A phenylalanine sits on a loop of the target, a transferase from unclassified Flavobacteriales, beside helices that present aliphatic and basic side chains. The starting design against this site is a helical minibinder of 71 residues.

Target sequence: MSKDTESKKKYGVRRLINKILQAIAKSSFLSGYMRARIQKLRGVHFDNVGTVFLGEDIIIDGICPSNVSIGDRCIITSGTKILTHFLDTESLSDHADYHFRFYVGKVVIENDVFIGMNCVIAKPVTIGKGAIIGANVVVTKDVPAGAVMVGSSAVNIKNFG

Starting binder: HSEEERKERLRRLMEEALRALREGDPDEAERKLEQALDEVDEDERENPIPAVVVIGIILLIIALKIAQALQ

Predicted structure:
């Protein structure tokens, strides 16, 4: 009985610490290499954390940061968000019971990946070695090694004049 | 055996980070803290540096960088 209560207290303190660390890890006053080390302290897996650069304002989902693995020499630029828990859209079949269900999943970013600003890793995926992800891309499927992924570009629909 | 040496390096690096802060060198403090955090075992079992201490040093680094930018 008291063991279960103590376990919940430790779990709650760890969650608080991880929230504080995430808030600090967003700071532009730290080097990108320190921001990566703070994510390692939160449980994110790195083979060689000193080779990884994280921009400012990066959010790694605190539900299960240990489900995120980031390989060597990756550059993940500012504003990118990495989820570790995801809405289950495959098992909602009855409107009478509107309960959202979530599942945890892994995000694997292999060596030498570049991720542009303000991306969202919105599903469990593997981003293959050497891939380049352009700015403002929502990643929902595995990215092949060496792929260059781009999002939508501006489209000129009118000029005034 | 090897763990005892690692803990001593960690302690030394943390002290050096604090000294750098007292000397007004937040960039050196940040570098020393990076080195200290590299000594942390990837094993999930135990982090010999309490998270509160790490958070405190980082906040001091940020505060000192801000103070120096205002000069």

Every structure and binding outcome described here is computed rather than measured.

Helix 4 of the binder lies along the target's nonpolar side chains and reaches that phenylalanine, F29, while helix 2 meets target S31, M34 and R37. Each variant carries replacements in the binder and is compared with the parent, the best design so far.

The first replacement, I55->V, shortens a helix 4 residue that rests against target I20, L21 and I24. The variant's engagement with the target likely fades sharply. Valine reaches only target I20 and the binder shifts, suggesting that isoleucine's extra carbon helps seat the helix.

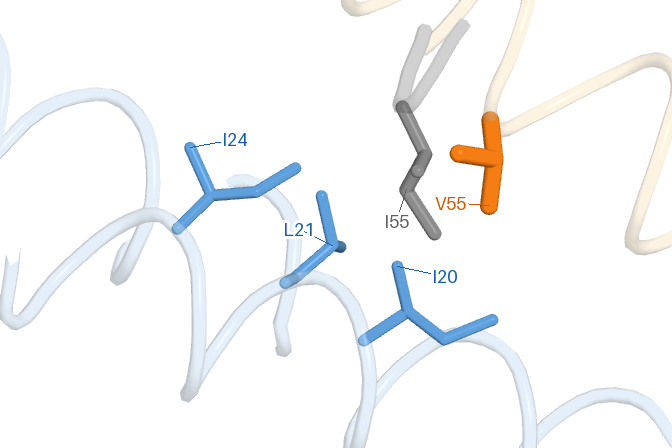
I55->V beside target I20, L21 and I24, with the old side chain gray, the new one orange and target residues blue. The close-ups each come from a single predicted structure, whose polar contacts are dashed; the text counts only contacts that most of the models share.

E30->I and A51->F come together. On helix 2, E30 touches target L30 and M34 and hydrogen-bonds to the backbone and side chain of S31; on helix 4, A51 meets target I17. Modelling the pair suggests much poorer binding. No reliable complex emerges, so lost hydrogen bonds and crowding by the ring both remain possible causes.

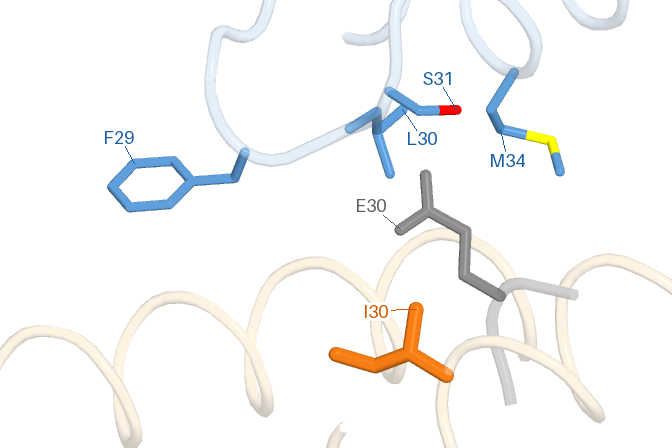
E30->I near target F29, L30, S31 and M34.

R45->M alters a helix 3 residue with no lasting target contact. Predicted binding is on par with that of the parent, which is retained. Methionine reaches target L41 and binder P48 meets target V13, apparently without net benefit.

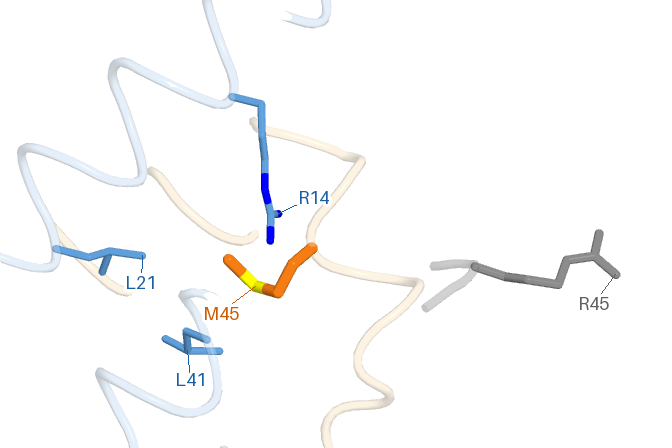
R45->M near target R14, L21 and L41, with the parent overlaid on the new pose.

I58->L moves the branch of a helix 4 side chain lying against target I24, L30 and I38. Affinity is expected to increase, and this variant becomes the parent. Leucine keeps those neighbors and adds target M34, probably because its shape fits this nonpolar patch better.

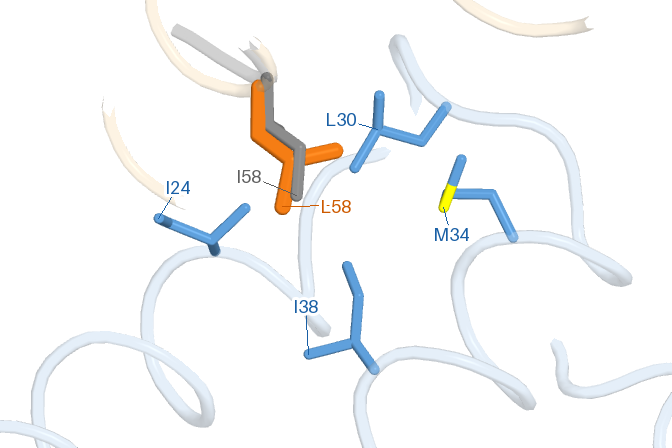
I58->L among target I24, L30, M34 and I38.

E30->Y puts an aromatic ring in place of the glutamate bonded to target S31. In the prediction, this hurts binding severely. The binder adopts a different pose, with tyrosine against target R37 and L41 and hydrogen-bonded to the R37 backbone. Glutamate's bonds to the loop may therefore help set the binder's orientation.

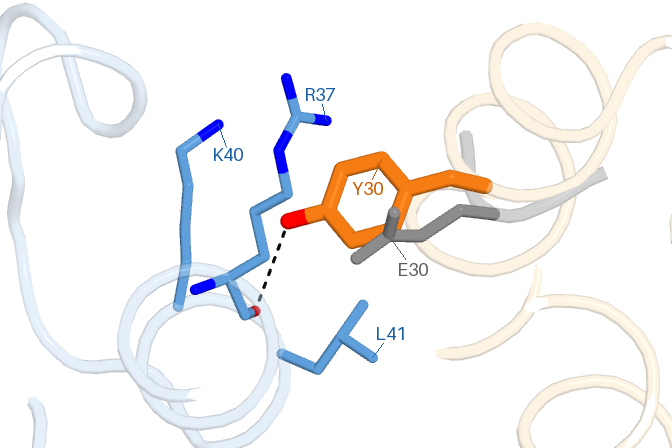
E30->Y near target R37, K40 and L41, with the parent overlaid on the new pose.

D41->L changes a binder loop residue that has no consistent partner on the target. The replacement greatly harms predicted binding, and the binder cannot be placed with confidence. Contacts do not explain this, although aspartate may support the loop's shape.

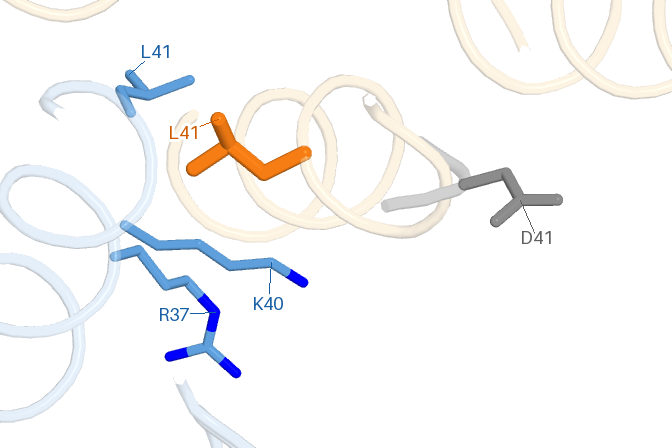
D41->L laid onto the parent's pose, near target R37, K40 and L41.

L58->I restores isoleucine where leucine touches target I24, L30, M34 and I38, while I66->L alters a helix 4 contact with target F29. Engagement likely weakens in the model. Position 58 loses target M34 and L66 only grazes F29, so both replacements may loosen the fit.

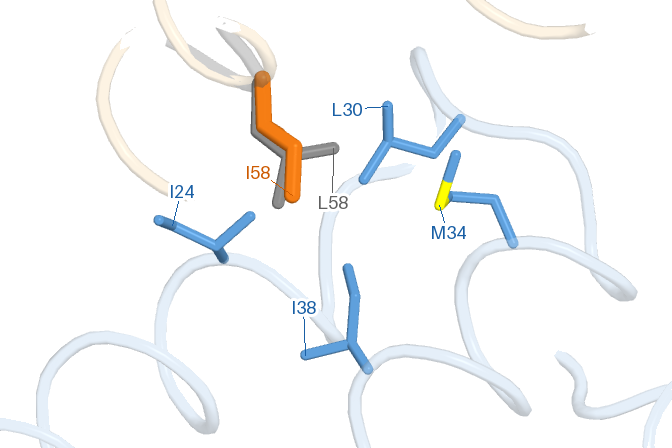
L58->I among target I24, L30, M34 and I38.

L37->S removes a helix 2 leucine that leans on target M34, R37 and L41. The calculation suggests far poorer binding. No dependable pose is found; serine is presumably too small and polar to cover this surface.

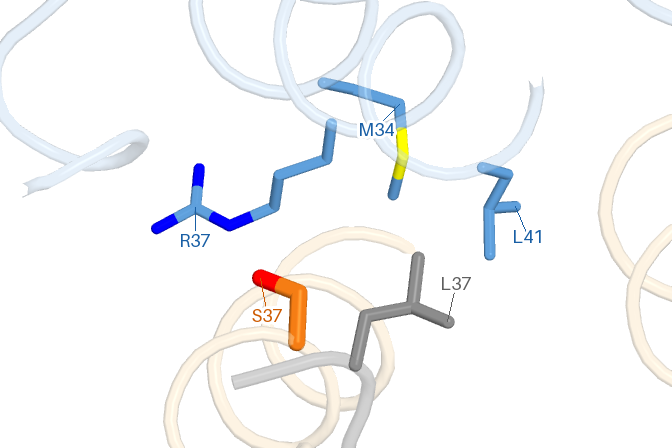
L37->S laid onto the parent's pose, near target M34, R37 and L41.

L33->A trims a helix 2 contact with target M34, and V40->M lengthens a loop residue that brushes target K40. Predicted binding is stronger than the parent's, and both replacements are carried forward. A33 only skims target M34 and M40 skims target L41, while binder R45 now lies against target K40 despite their like charges. A small rearrangement may be responsible, but neither replacement can be credited alone.

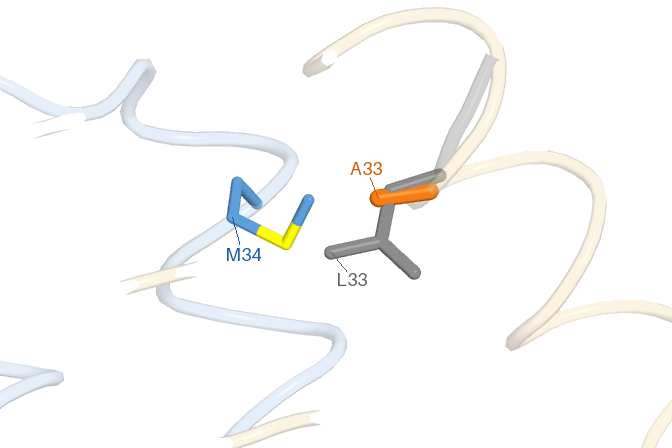
L33->A beside target M34.

E42->P alters a helix 3 residue that met target K40 in the starting design but has no regular contact in this parent. Affinity is expected to decrease. Proline touches target L41 and its backbone hydrogen-bonds to target R14, and binder L37 regains target L41. However, binder R45 leaves target K40 and L41 and approaches the positive charge of R14, which may outweigh those gains.

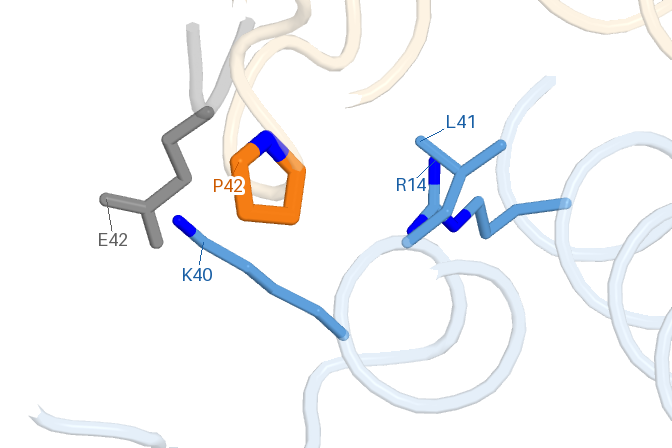
E42->P near target R14, K40 and L41, with the parent overlaid on the new pose.

I49->D introduces a charge at a helix 4 position without sustained target contact. It appears to hurt modelled binding badly. Aspartate finds no partner either; binder V54 loses target L41, while P48 gains target V13. The effect is probably indirect, perhaps through the binder's own packing.

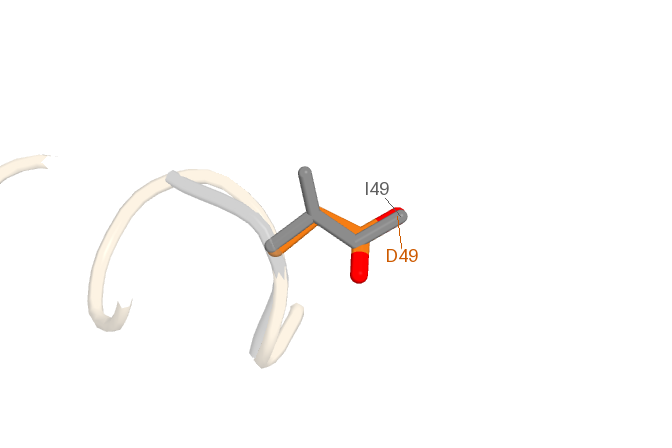
I49->D, with no target residue near enough to be drawn.

E28->R accompanies L37->S on helix 2, where E28 has no steady partner and L37 now rests on target M34 and R37. The combination lowers predicted binding. R28 stays out of the interface and serine keeps only target R37, although binder P48 gains target V13. Lost coverage of target M34 is a plausible cause.

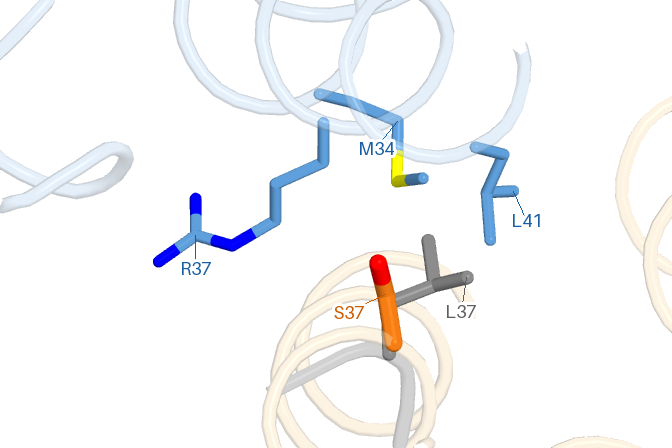
L37->S near target M34, R37 and L41.

E42->P is next paired with P48->L. E42 makes no stable contact, and P48, on helix 4, lightly brushes target V13 and I17. Engagement is predicted to fade. Leucine settles against target I17, but P42 finds no partner and binder V54 loses target L41. Adding one proline and removing another may disturb how helices 3 and 4 sit.

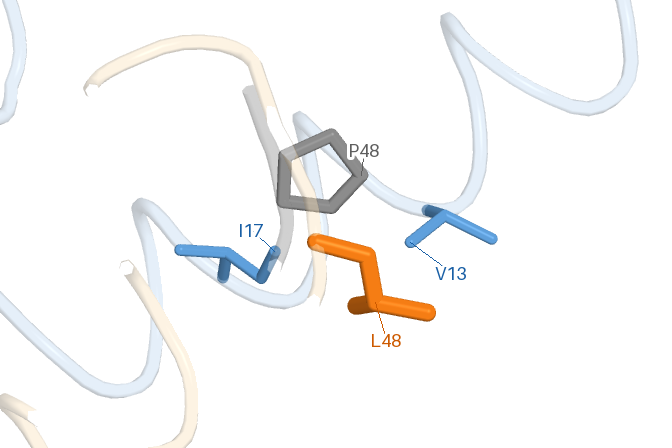
P48->L beside target V13 and I17.

Another variant combines L37->S with R45->M. L37 covers target M34 and R37, while R45 lies along target K40 and L41 and hydrogen-bonds through its backbone to target R14. Modelling suggests poorer binding. Both new side chains touch only target L41, which binder V54 loses. R45 has acquired contacts since it was first replaced, so its removal may now add to the cost of losing leucine.

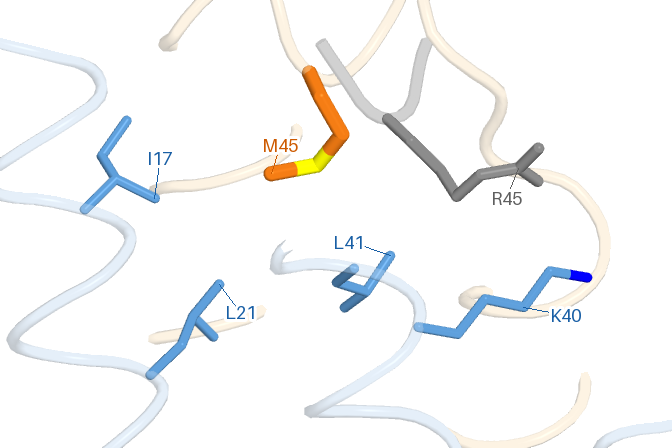
R45->M near target I17, L21, K40 and L41.

L37->S, at the same contact with target M34 and R37, is also tried with E46->D, which shortens a helix 3 residue grazing target R14. Computed binding is much weaker than the parent's. Aspartate forms a salt bridge with target R14, but serine loses target M34, binder R45 loses its backbone hydrogen bond, and binder V54 leaves target L41. The new ion pair apparently cannot repay these losses.

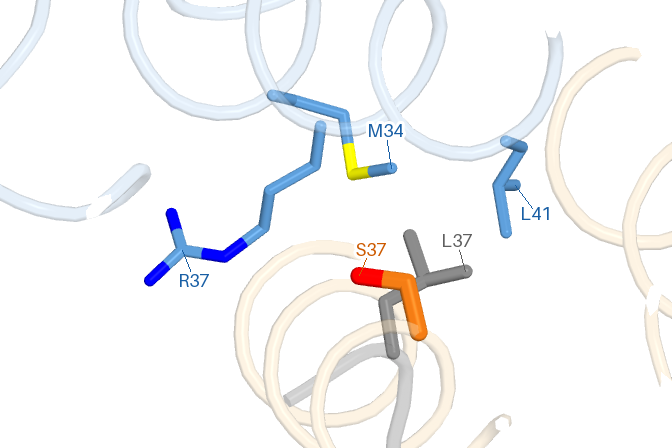
L37->S beside target M34, R37 and L41.

D43->E and R45->M both fall on helix 3, where D43 has no persistent contact and R45 engages target R14, K40 and L41. With these replacements, affinity is expected to fall. E43 remains unpaired and methionine retains only target L41, while binder V54 and L58 lose target L41 and L30, respectively. The disturbance seems to spread to helix 4.

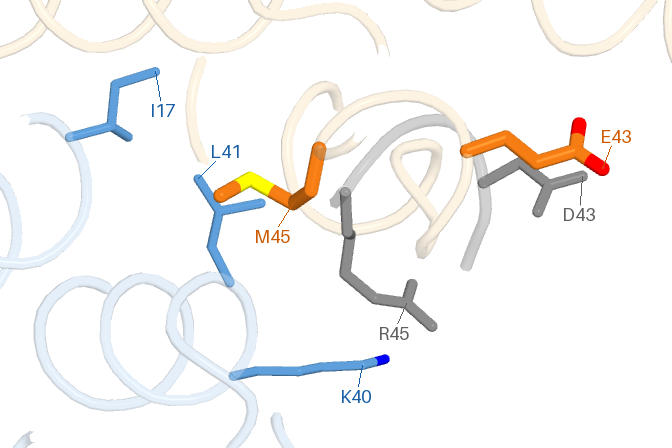
R45->M and D43->E with target I17, K40 and L41.

I62->R replaces a helix 4 residue nestled against target F29 and L30. The prediction points to a large loss of binding. No trustworthy pose results, probably because a long, charged side chain suits these nonpolar neighbors poorly.

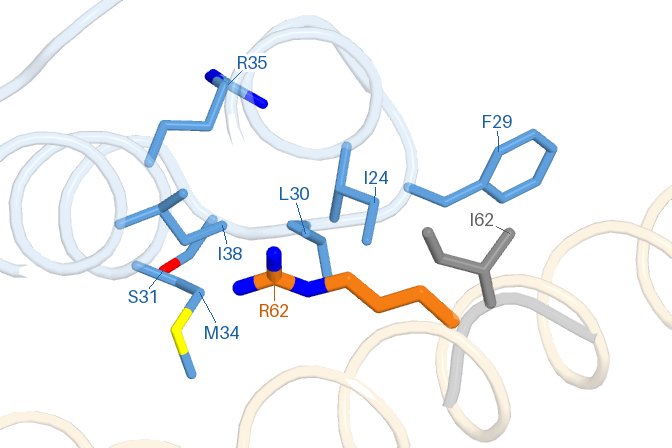
I62->R laid onto the parent's pose, near target F29, L30 and M34.

E30->K reverses the charge beside target L30, S31 and M34, and L37->K adds a charge where leucine covers target M34 and R37. Together they greatly impair predicted binding. The binder's placement becomes uncertain; lost hydrogen bonds and repulsion from target R37 could each contribute.

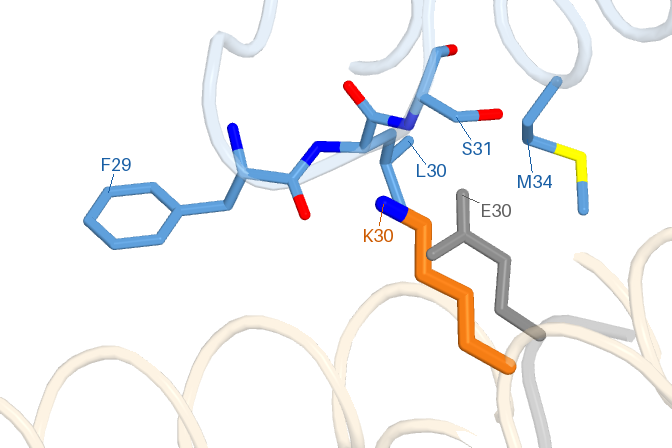
E30->K laid onto the parent's pose, near target F29, L30, S31 and M34.

The best design overall carries L33->A, V40->M and I58->L. Its interface is confidently modelled, and its predicted binding is far better than that of the starting design.

Final binder: HSEEERKERLRRLMEEALRALREGDPDEAERKAEQALDEMDEDERENPIPAVVVIGILLLIIALKIAQALQ

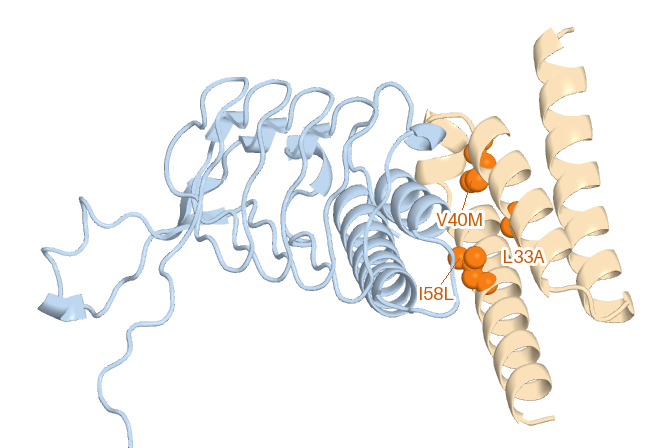
The final complex, with the target pale blue, the binder pale orange and the replaced side chains as orange spheres.

Against this target, the predictions favor a closely fitted nonpolar face on helix 4. Isoleucine at 55 spans target I20, L21 and I24, leucine at 58 reaches target M34, and isoleucines at 62 and 66 meet target F29, whose backbone bonds to binder K65. Binder A51, V54 and L59 complete the face, and several variants with weaker predicted binding lose the contact between V54 and target L41.

On helix 2, they favor glutamates at 30 and 34 to hydrogen-bond with target S31, leucine at 37 to cover target M34 and R37, and aspartate at 38 to pair with that arginine, although positions 34 and 38 are not varied. They disfavor shrinking the side chains at 37 or 55, placing charge in the nonpolar contacts, and giving up binder E30. They also favor keeping binder D41 and I49, which appear to matter even without steady contact with the target.